# A Nanobody Against TnpV, Change by Change

The target is a TnpV protein from Bacillota, or possibly one domain of it. The binder is a 115-residue nanobody, numbered sequentially rather than by an antibody scheme. All structures and binding changes here come from computer predictions, not experiments.

Target sequence: MAETFGIKYREENGIKYPVLEEEMNEEEIMAQLNRYGRRAAIHFKSLDPERYQVLLLNGKLFPMLQNIEKEAEEMHDHLMEQTVEKMRKTEQVRPEDTMAMASLRTQADMEVRRQVIEEMLQKLA

Starting nanobody: QVQLQESGGGLVQAGGSLRLSCAVSGITSSNYSVYWYRQAPGKQRELVAIIFSFGLTLYADSAKGRFTISRDNTKNTVYLQMDNLKPEDTAVYYCNARYGGEDYWGQGTQVTVSS

Structure prediction before any mutation:
């Protein structure tokens, strides 16, 4: 298995400085995150900017945010199942009414997103 | 080898409390999620609560406000604190750990709530 076994160096004024292998910069990280991951990143940076910068520079920020957004999406899916069924019963929508069900799912998605964001931000605090 | 062991079940009066434990062995990190399910006789297994590796928690409507899921990473154990118990909470409670793309199940612990 070919691993990067050497540390890349750059020279400046005759002194060698180590260069970390191909790390994502902040813009690249944000572009690859989903809505939950981006919201978590923004909040974490505001909450603890020094720790955020350390994780960014050591390459651990993106893996951490990827895990958070993956788990947030899973929570979203479970909450959607609960919320759609509750709304369907409350509004007495028949499951075969595809137009009404689509409207319900859109409404549920908005509510579930708000709930997931609230929980996610609370755990980051 | 990953193993899960539930404990803390038993008989309790309505309005009482129980604390279930799910002891996880064979995983040396805290990078796993735990689901609590329950199954009453003649019914399908239903989700009760989830705690994700990041610490997000989710509760079924029947558990919300009464049950609290938590974890102690030093003991590699997840807890389900069940307060204000009702007869309809009577079931076998199972923990399920999701780690490395696999599901691991415990043997279950009986909770019985009397009136």
């Amino acid at each position: 298995m070919a691993e990067t076994f050497g540390i890349k160096y750059r020279e400046e004024n005759g002194i060698k400085y180590p260069v970390l292998e191909e790390e994502m910069n902040e813009e690249e990280i944000m572009a690859q995150l989903n809505r939950y991951g981006r919201r978590a990143a923004i909040h974490f940076k505001s909450l603890d900017p020094e720790r955020y910068q350390v994780l960014l520079l050591n390459g651990k920020l993106f893996p951490m945010l990827q895990n958070i957004e993956k788990e947030a999406e899973e929570m979203h899916d479970h909450l959607m199942e609960q919320t759609v069924e509750k709304m369907r019963k409350t509004e007495q929508v028949r499951p075969e009414d595809t137009m009404a069900m689509a409207s319900l799912r859109t409404q549920a998605d908005m509510e579930v997103r708000r709930q997931v964001i609230e929980e996610m931000l609370q755990k980051l605090a | 080898q990953v193993q899960l062991q539930e404990s803390g079940g038993g008989l309790v009066q309505a309005g009482g409390s129980l604390r279930l434990s799910c002891a996880v062995s064979g995983i040396t990190s805290s990078n796993y999620s735990v689901y609590w399910y329950r199954q009453a006789p003649g019914k399908q297994r239903e989700l009760v609560a989830i705690i994700f590796s990041f610490g997000l928690t989710l509760y079924a409507d029947s558990a919300k406000g009464r049950f609290t899921i938590s974890r102690d990473n030093t003991k590699n154990t997840v807890y389900l604190q069940m307060d204000n118990l009702k007869p309809e909470d009577t079931a076998v409670y199972y923990c399920n750990a999701r780690y490395g793309g696999e599901d691991y199940w415990g043997q279950g612990t009986q909770v019985t709530v009397s009136s």

The site is helical, mixing the target's hydrophobic Ile68, Met75, Leu79, Met120 and Leu124 with polar residues such as Asn67, Glu71, Glu74, His78 and Glu119. The starting nanobody meets it mainly through CDR2, the second antigen-binding loop. Each mutant is made from, and compared with, the best design so far, the incumbent.

## Phe52Tyr, Leu56Met, Gly100Tyr

Tyrosine in place of Phe52, methionine in place of Leu56 and tyrosine in place of Gly100 bring a large predicted gain. In CDR2, Tyr52 still lies against the target's Glu71, Glu74 and Met75, and adds a hydrogen bond to the Met75 backbone. Flexible Met56 keeps leucine's partners, including Met75 and Met120, while position 100 in CDR3 makes no lasting contact either way. The new bond plausibly helps, but no change is isolated. All three carry forward.

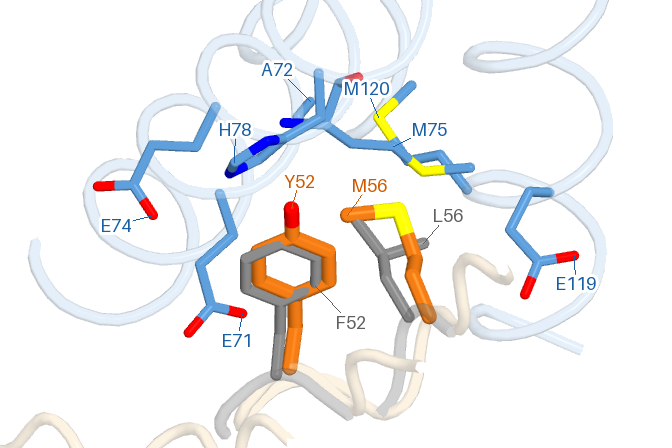
Leu56Met and Phe52Tyr near target Glu71, Glu74, Met75 and Met120, with old side chains gray, new ones orange and target residues blue. The close-ups each come from a single predicted structure, whose polar contacts are dashed; some don't hold up in repeat predictions, and the text doesn't count them.

## Ser53Thr, Phe54Ser

With threonine in place of Ser53 and serine in place of Phe54, computed binding holds level. Ser53 had hydrogen-bonded to the target's Asn67 and Glu71, and Phe54 had covered Ile68, Lys123 and Leu124. The nanobody now sits differently, with both new residues bonding to Glu119, which may offset those losses. The incumbent stays.

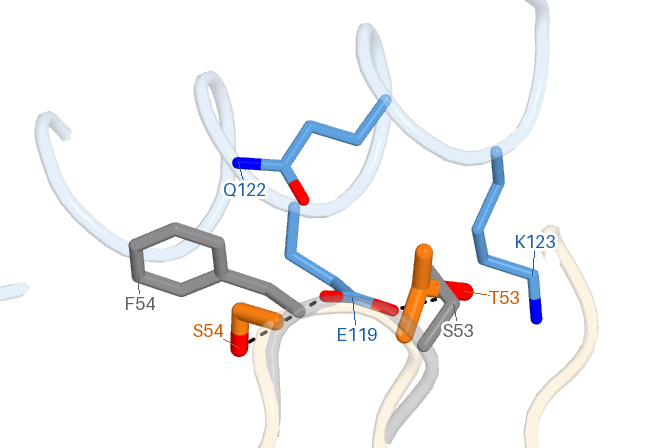
Phe54Ser and Ser53Thr near target Glu119, Gln122 and Lys123, with the old binder overlaid on the new pose.

## Ile50Val

Valine in place of Ile50 underperforms in silico. One carbon shorter, it loses contact with the target's His78, and the binder's Tyr52 loses its bond to the Met75 backbone. Isoleucine's reach probably helps seat this part of CDR2, and it is kept.

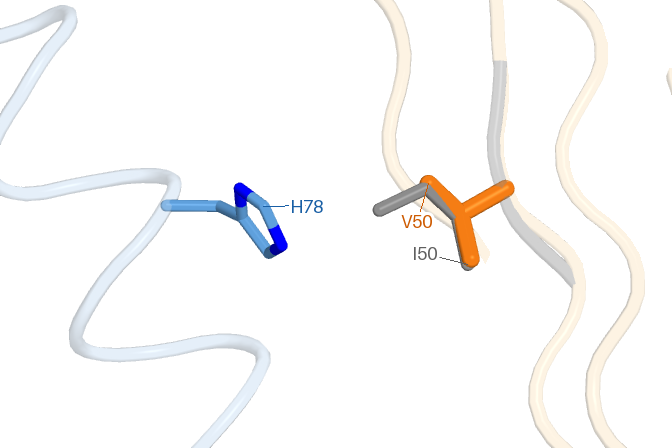
Ile50Val beside target His78.

## Ser30Gly

Glycine in place of Ser30 leaves computed binding about the same. Neither residue holds on to the target from this CDR1 position, and serine stays.

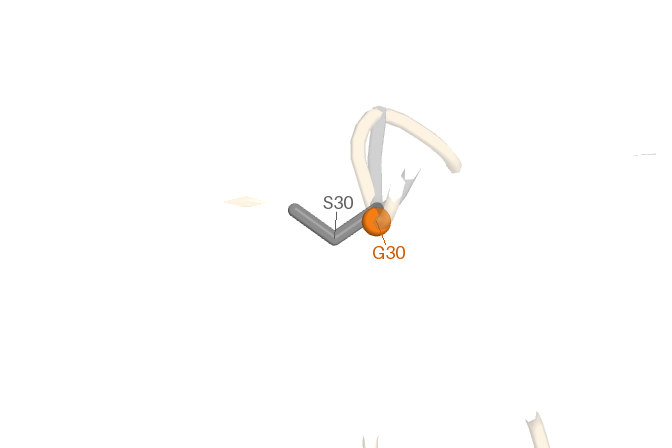
Ser30Gly, with no target residue close enough to draw.

## Phe54Tyr, Gly55Ala, Leu58Ser

Tyrosine in place of Phe54, alanine in place of Gly55 and serine in place of Leu58 cause a large predicted loss. The mutant cannot be placed reliably, so its contacts are unknown. Serine may poorly replace leucine against the target's Met75, His78 and Leu79, and alanine may crowd a spot where glycine only grazes Glu119 and Lys123. None is kept.

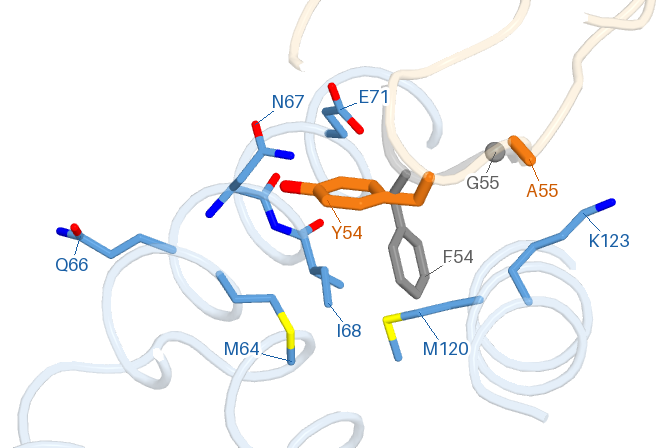
Phe54Tyr and Gly55Ala overlaid on the earlier pose, near target Ile68, Glu71, Met120 and Lys123.

## Tyr35Asp, Ser53Asn, Phe54Asp

With aspartate in place of Tyr35, asparagine in place of Ser53 and aspartate in place of Phe54, computed binding goes down steeply. No dependable pose emerges. Tyr35 had brushed the target's Glu74, while Ser53 and the backbone of Phe54 bonded to Glu71, so the added negative charges may be repelled. The incumbent stands.

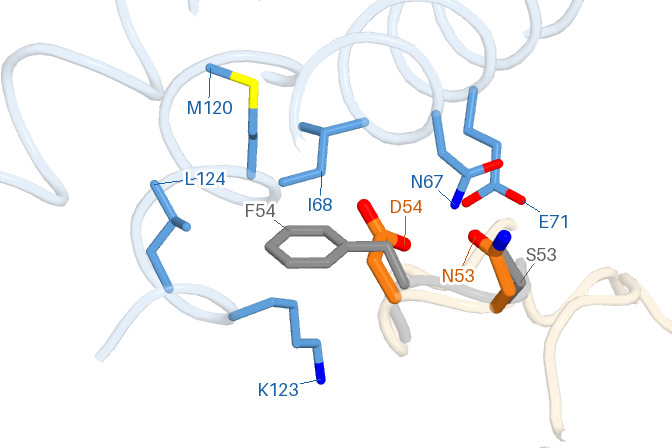
Phe54Asp and Ser53Asn overlaid on the earlier pose, near target Asn67, Ile68, Glu71 and Leu124.

## Ser33Thr, Leu58Phe

Threonine in place of Ser33 and phenylalanine in place of Leu58 yield a predicted gain. In CDR1, Thr33 preserves serine's hydrogen bond to the target's Glu71. Phe58 keeps His78 and Leu79 but trades Met75 for Gln82. The binder's Tyr35 and Tyr52 gain hydrogen bonds to Glu74, as does its Lys64 to Gln82. The broader ring may settle the interface, though the two changes share the credit. This mutant becomes the incumbent.

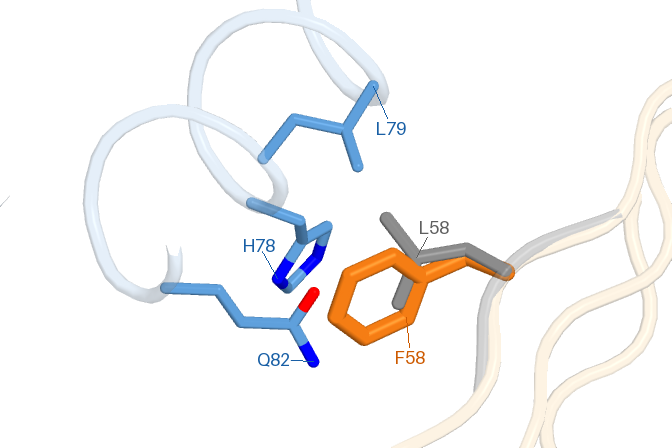
Leu58Phe near target His78, Leu79 and Gln82, with the old binder overlaid on the new pose.

## Thr28Tyr

Tyrosine in place of Thr28 makes no clear difference in silico. The ring reaches from CDR1 to the target's Ile15, whereas threonine had no steady partner. This outlying contact apparently adds little, and the change is dropped.

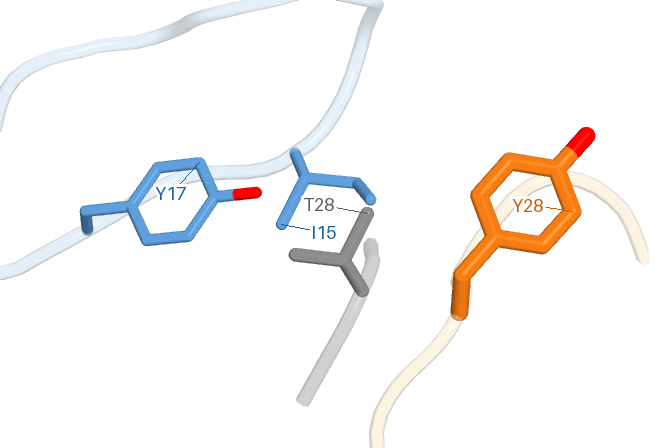
Thr28Tyr near target Ile15 and Tyr17.

## Thr28Ile

Isoleucine in place of Thr28 gives neither a predicted gain nor a loss. Like threonine, it finds no stable contact, suggesting that this position matters little. Thr28 stays.

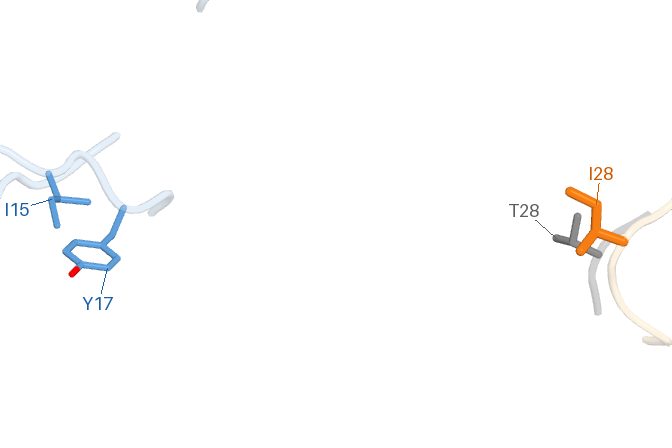
Thr28Ile near target Ile15 and Tyr17.

## Tyr52Asn, Tyr99Leu, Tyr100Arg

Asparagine in place of Tyr52, leucine in place of Tyr99 and arginine in place of Tyr100 underperform badly in silico. The pose becomes uncertain. Neither CDR3 tyrosine had a steady target contact, so suspicion falls on losing Tyr52, with its packing and its bonds to the target's Glu74 and Met75. All three are discarded.

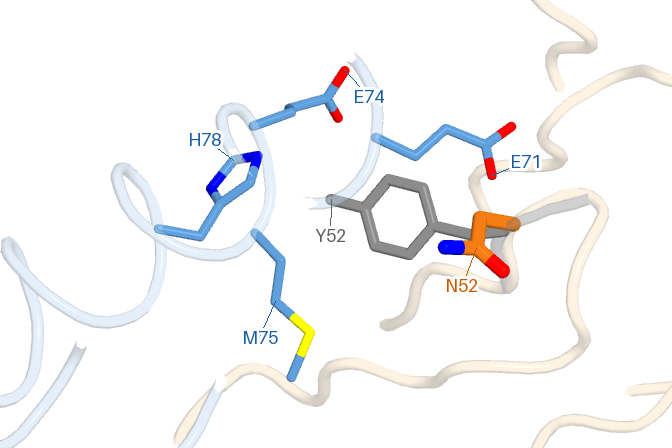
Tyr52Asn overlaid on the earlier pose, near target Glu71, Glu74, Met75 and His78.

## Phe54Ile

With isoleucine in place of Phe54, computed binding goes up. Isoleucine retains the target's Ile68, Met120 and Lys123 and adds Leu124, although the backbone hydrogen bond to Glu71 disappears. The binder's framework residue Asp61 also comes to rest against Gln82. A branched aliphatic side chain seems to fit this hydrophobic patch better than a flat ring. Ile54 joins the incumbent.

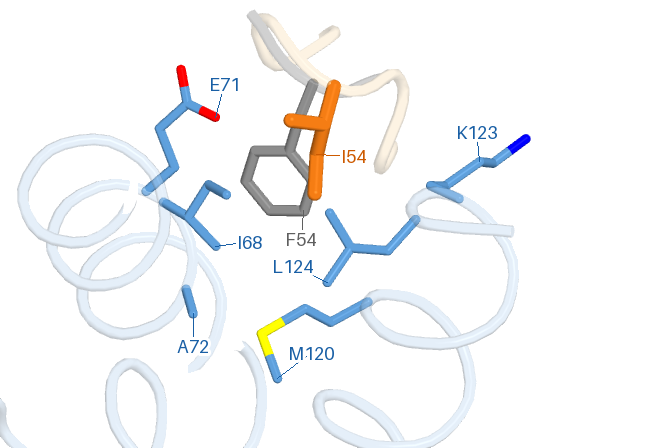
Phe54Ile among target Ile68, Met120, Lys123 and Leu124.

## Tyr52Ser, Ser53Arg

A large predicted loss follows serine in place of Tyr52 and arginine in place of Ser53. No trustworthy pose is found. Serine cannot span the surface that tyrosine covered, and arginine, despite its favorable charge, may be too long for the spot where Ser53 bonded to the target's Asn67 and Glu71. Neither carries forward.

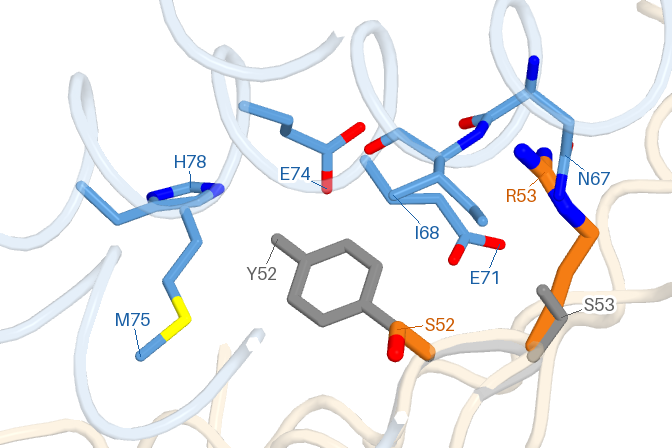
Tyr52Ser and Ser53Arg overlaid on the earlier pose, near target Asn67, Glu71, Glu74 and Met75.

## Thr33Tyr, Ser53Tyr

Tyrosine in place of both Thr33 and Ser53 sends computed binding sharply down. The two small residues had hydrogen-bonded to the target's Glu71. In an altered pose, Tyr33 leans on Glu71, Met75 and Lys123, while Tyr53 meets Glu119, Gln122 and Lys123. The rings probably cannot fit the original arrangement, and the incumbent remains.

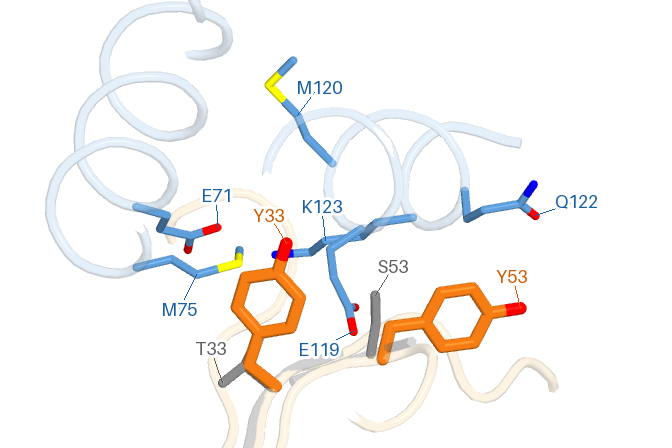
Ser53Tyr and Thr33Tyr near target Glu71, Met75, Glu119 and Lys123, with the old binder overlaid on the new pose.

## Tyr52Arg, Gly55Ala, Phe58Tyr

Arginine in place of Tyr52, alanine in place of Gly55 and tyrosine in place of Phe58 produce a heavy predicted loss. With no reliable pose, the cause is unclear. Candidates include losing the ring against the target's Met75, crowding at the glycine, and a new hydroxyl near Leu79. The mutant is set aside.

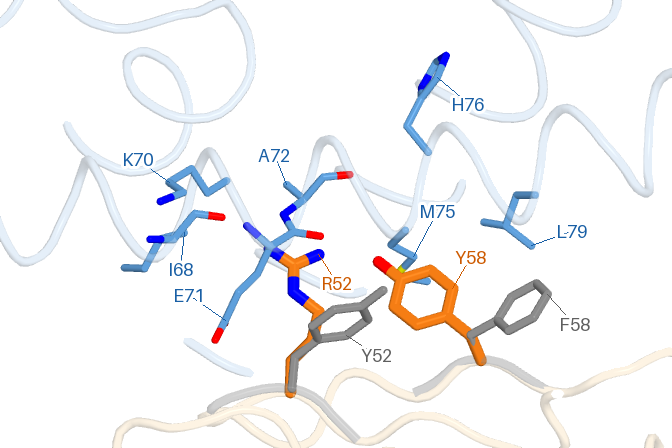
Tyr52Arg and Phe58Tyr overlaid on the earlier pose, near target Glu71, Met75 and Leu79.

## Ile54Phe, Met56Leu

Phenylalanine in place of Ile54 and leucine in place of Met56, both starting residues, underperform in silico. Phe54 touches the same hydrophobic patch and regains its backbone bond to the target's Glu71, while Leu56 loses methionine's contact with Glu71. The result agrees with the earlier preference for Ile54, so it cannot establish methionine's own contribution. Ile54 and Met56 stay.

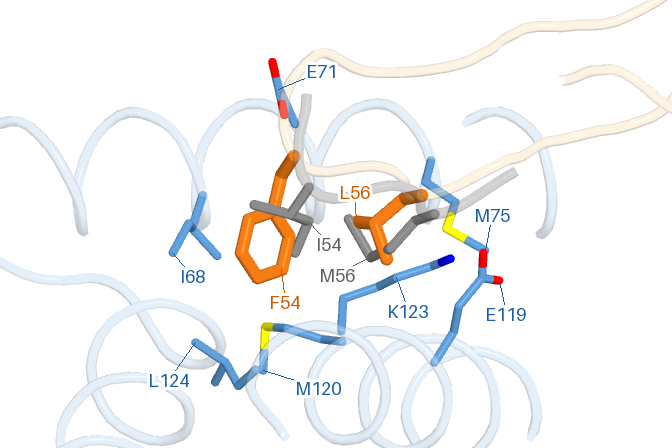
Met56Leu and Ile54Phe near target Ile68, Glu71, Met75 and Met120.

## Tyr35Ser

With serine in place of Tyr35, computed binding is essentially unchanged. Tyrosine's packing and hydrogen bond with the target's Glu74 vanish, as do the binder's contacts from Tyr52 to Glu74 (the hydrogen bond), Ile54 to Leu124 and Asp61 to Gln82. The contacts do not explain this tolerance. Tyr35 stays.

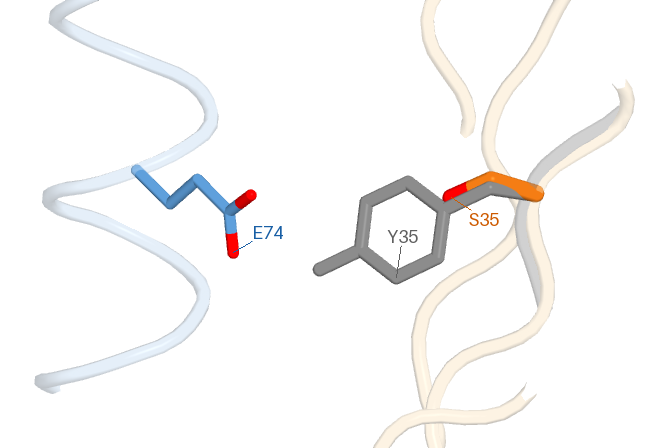
Tyr35Ser beside target Glu74.

## Tyr35Val

Valine in place of Tyr35 matches the incumbent in silico. It too loses the target's Glu74, suggesting that this contact is dispensable. The change is not adopted.

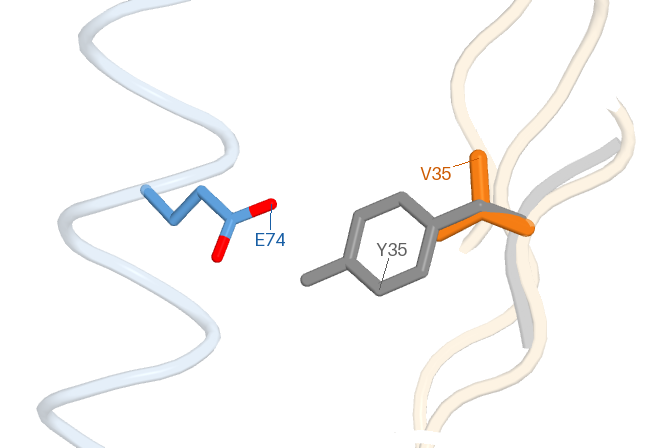
Tyr35Val beside target Glu74.

## The final design

The best design is the incumbent established by isoleucine in place of Phe54, and it also carries Thr33, Tyr52, Met56, Phe58 and Tyr100. It far outperforms the start in silico, with a confidently predicted interface.

Final nanobody: QVQLQESGGGLVQAGGSLRLSCAVSGITSSNYTVYWYRQAPGKQRELVAIIYSIGMTFYADSAKGRFTISRDNTKNTVYLQMDNLKPEDTAVYYCNARYYGEDYWGQGTQVTVSS

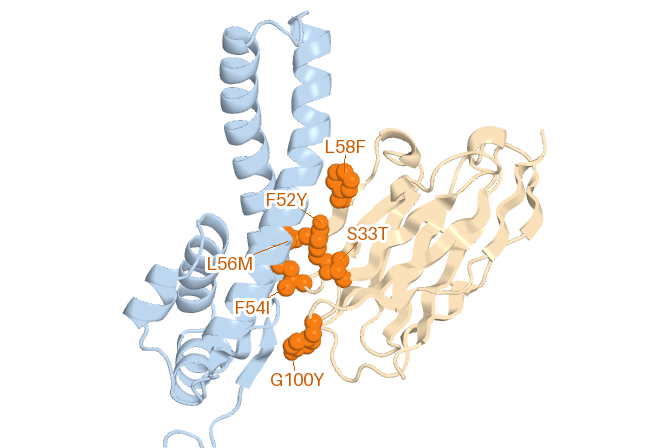
The final complex, with the target pale blue, the binder pale orange and side chains that differ from the start as orange spheres.

## What this target wants

The predictions favor an interface carried by CDR2: isoleucine at binder position 50 to reach the target's His78, tyrosine at 52 against Glu74 and Met75, and isoleucine at 54 on the patch around Ile68 and Leu124. Methionine at 56, by Met75 and Met120, and phenylalanine at 58, by His78 and Leu79, also fit, though each entered alongside other changes. Small hydroxyl-bearing residues at binder positions 33 and 53 suit the target's Glu71, while positions 28, 30 and 35 tolerate the single changes tried.

The predictions argue against shortening Ile50. They also disfavor replacing Tyr52 with a nonaromatic residue, putting bulk at 33 or 53, giving up Gly55 and adding negative charge near the target's glutamates, although each of these warnings rests on combined changes.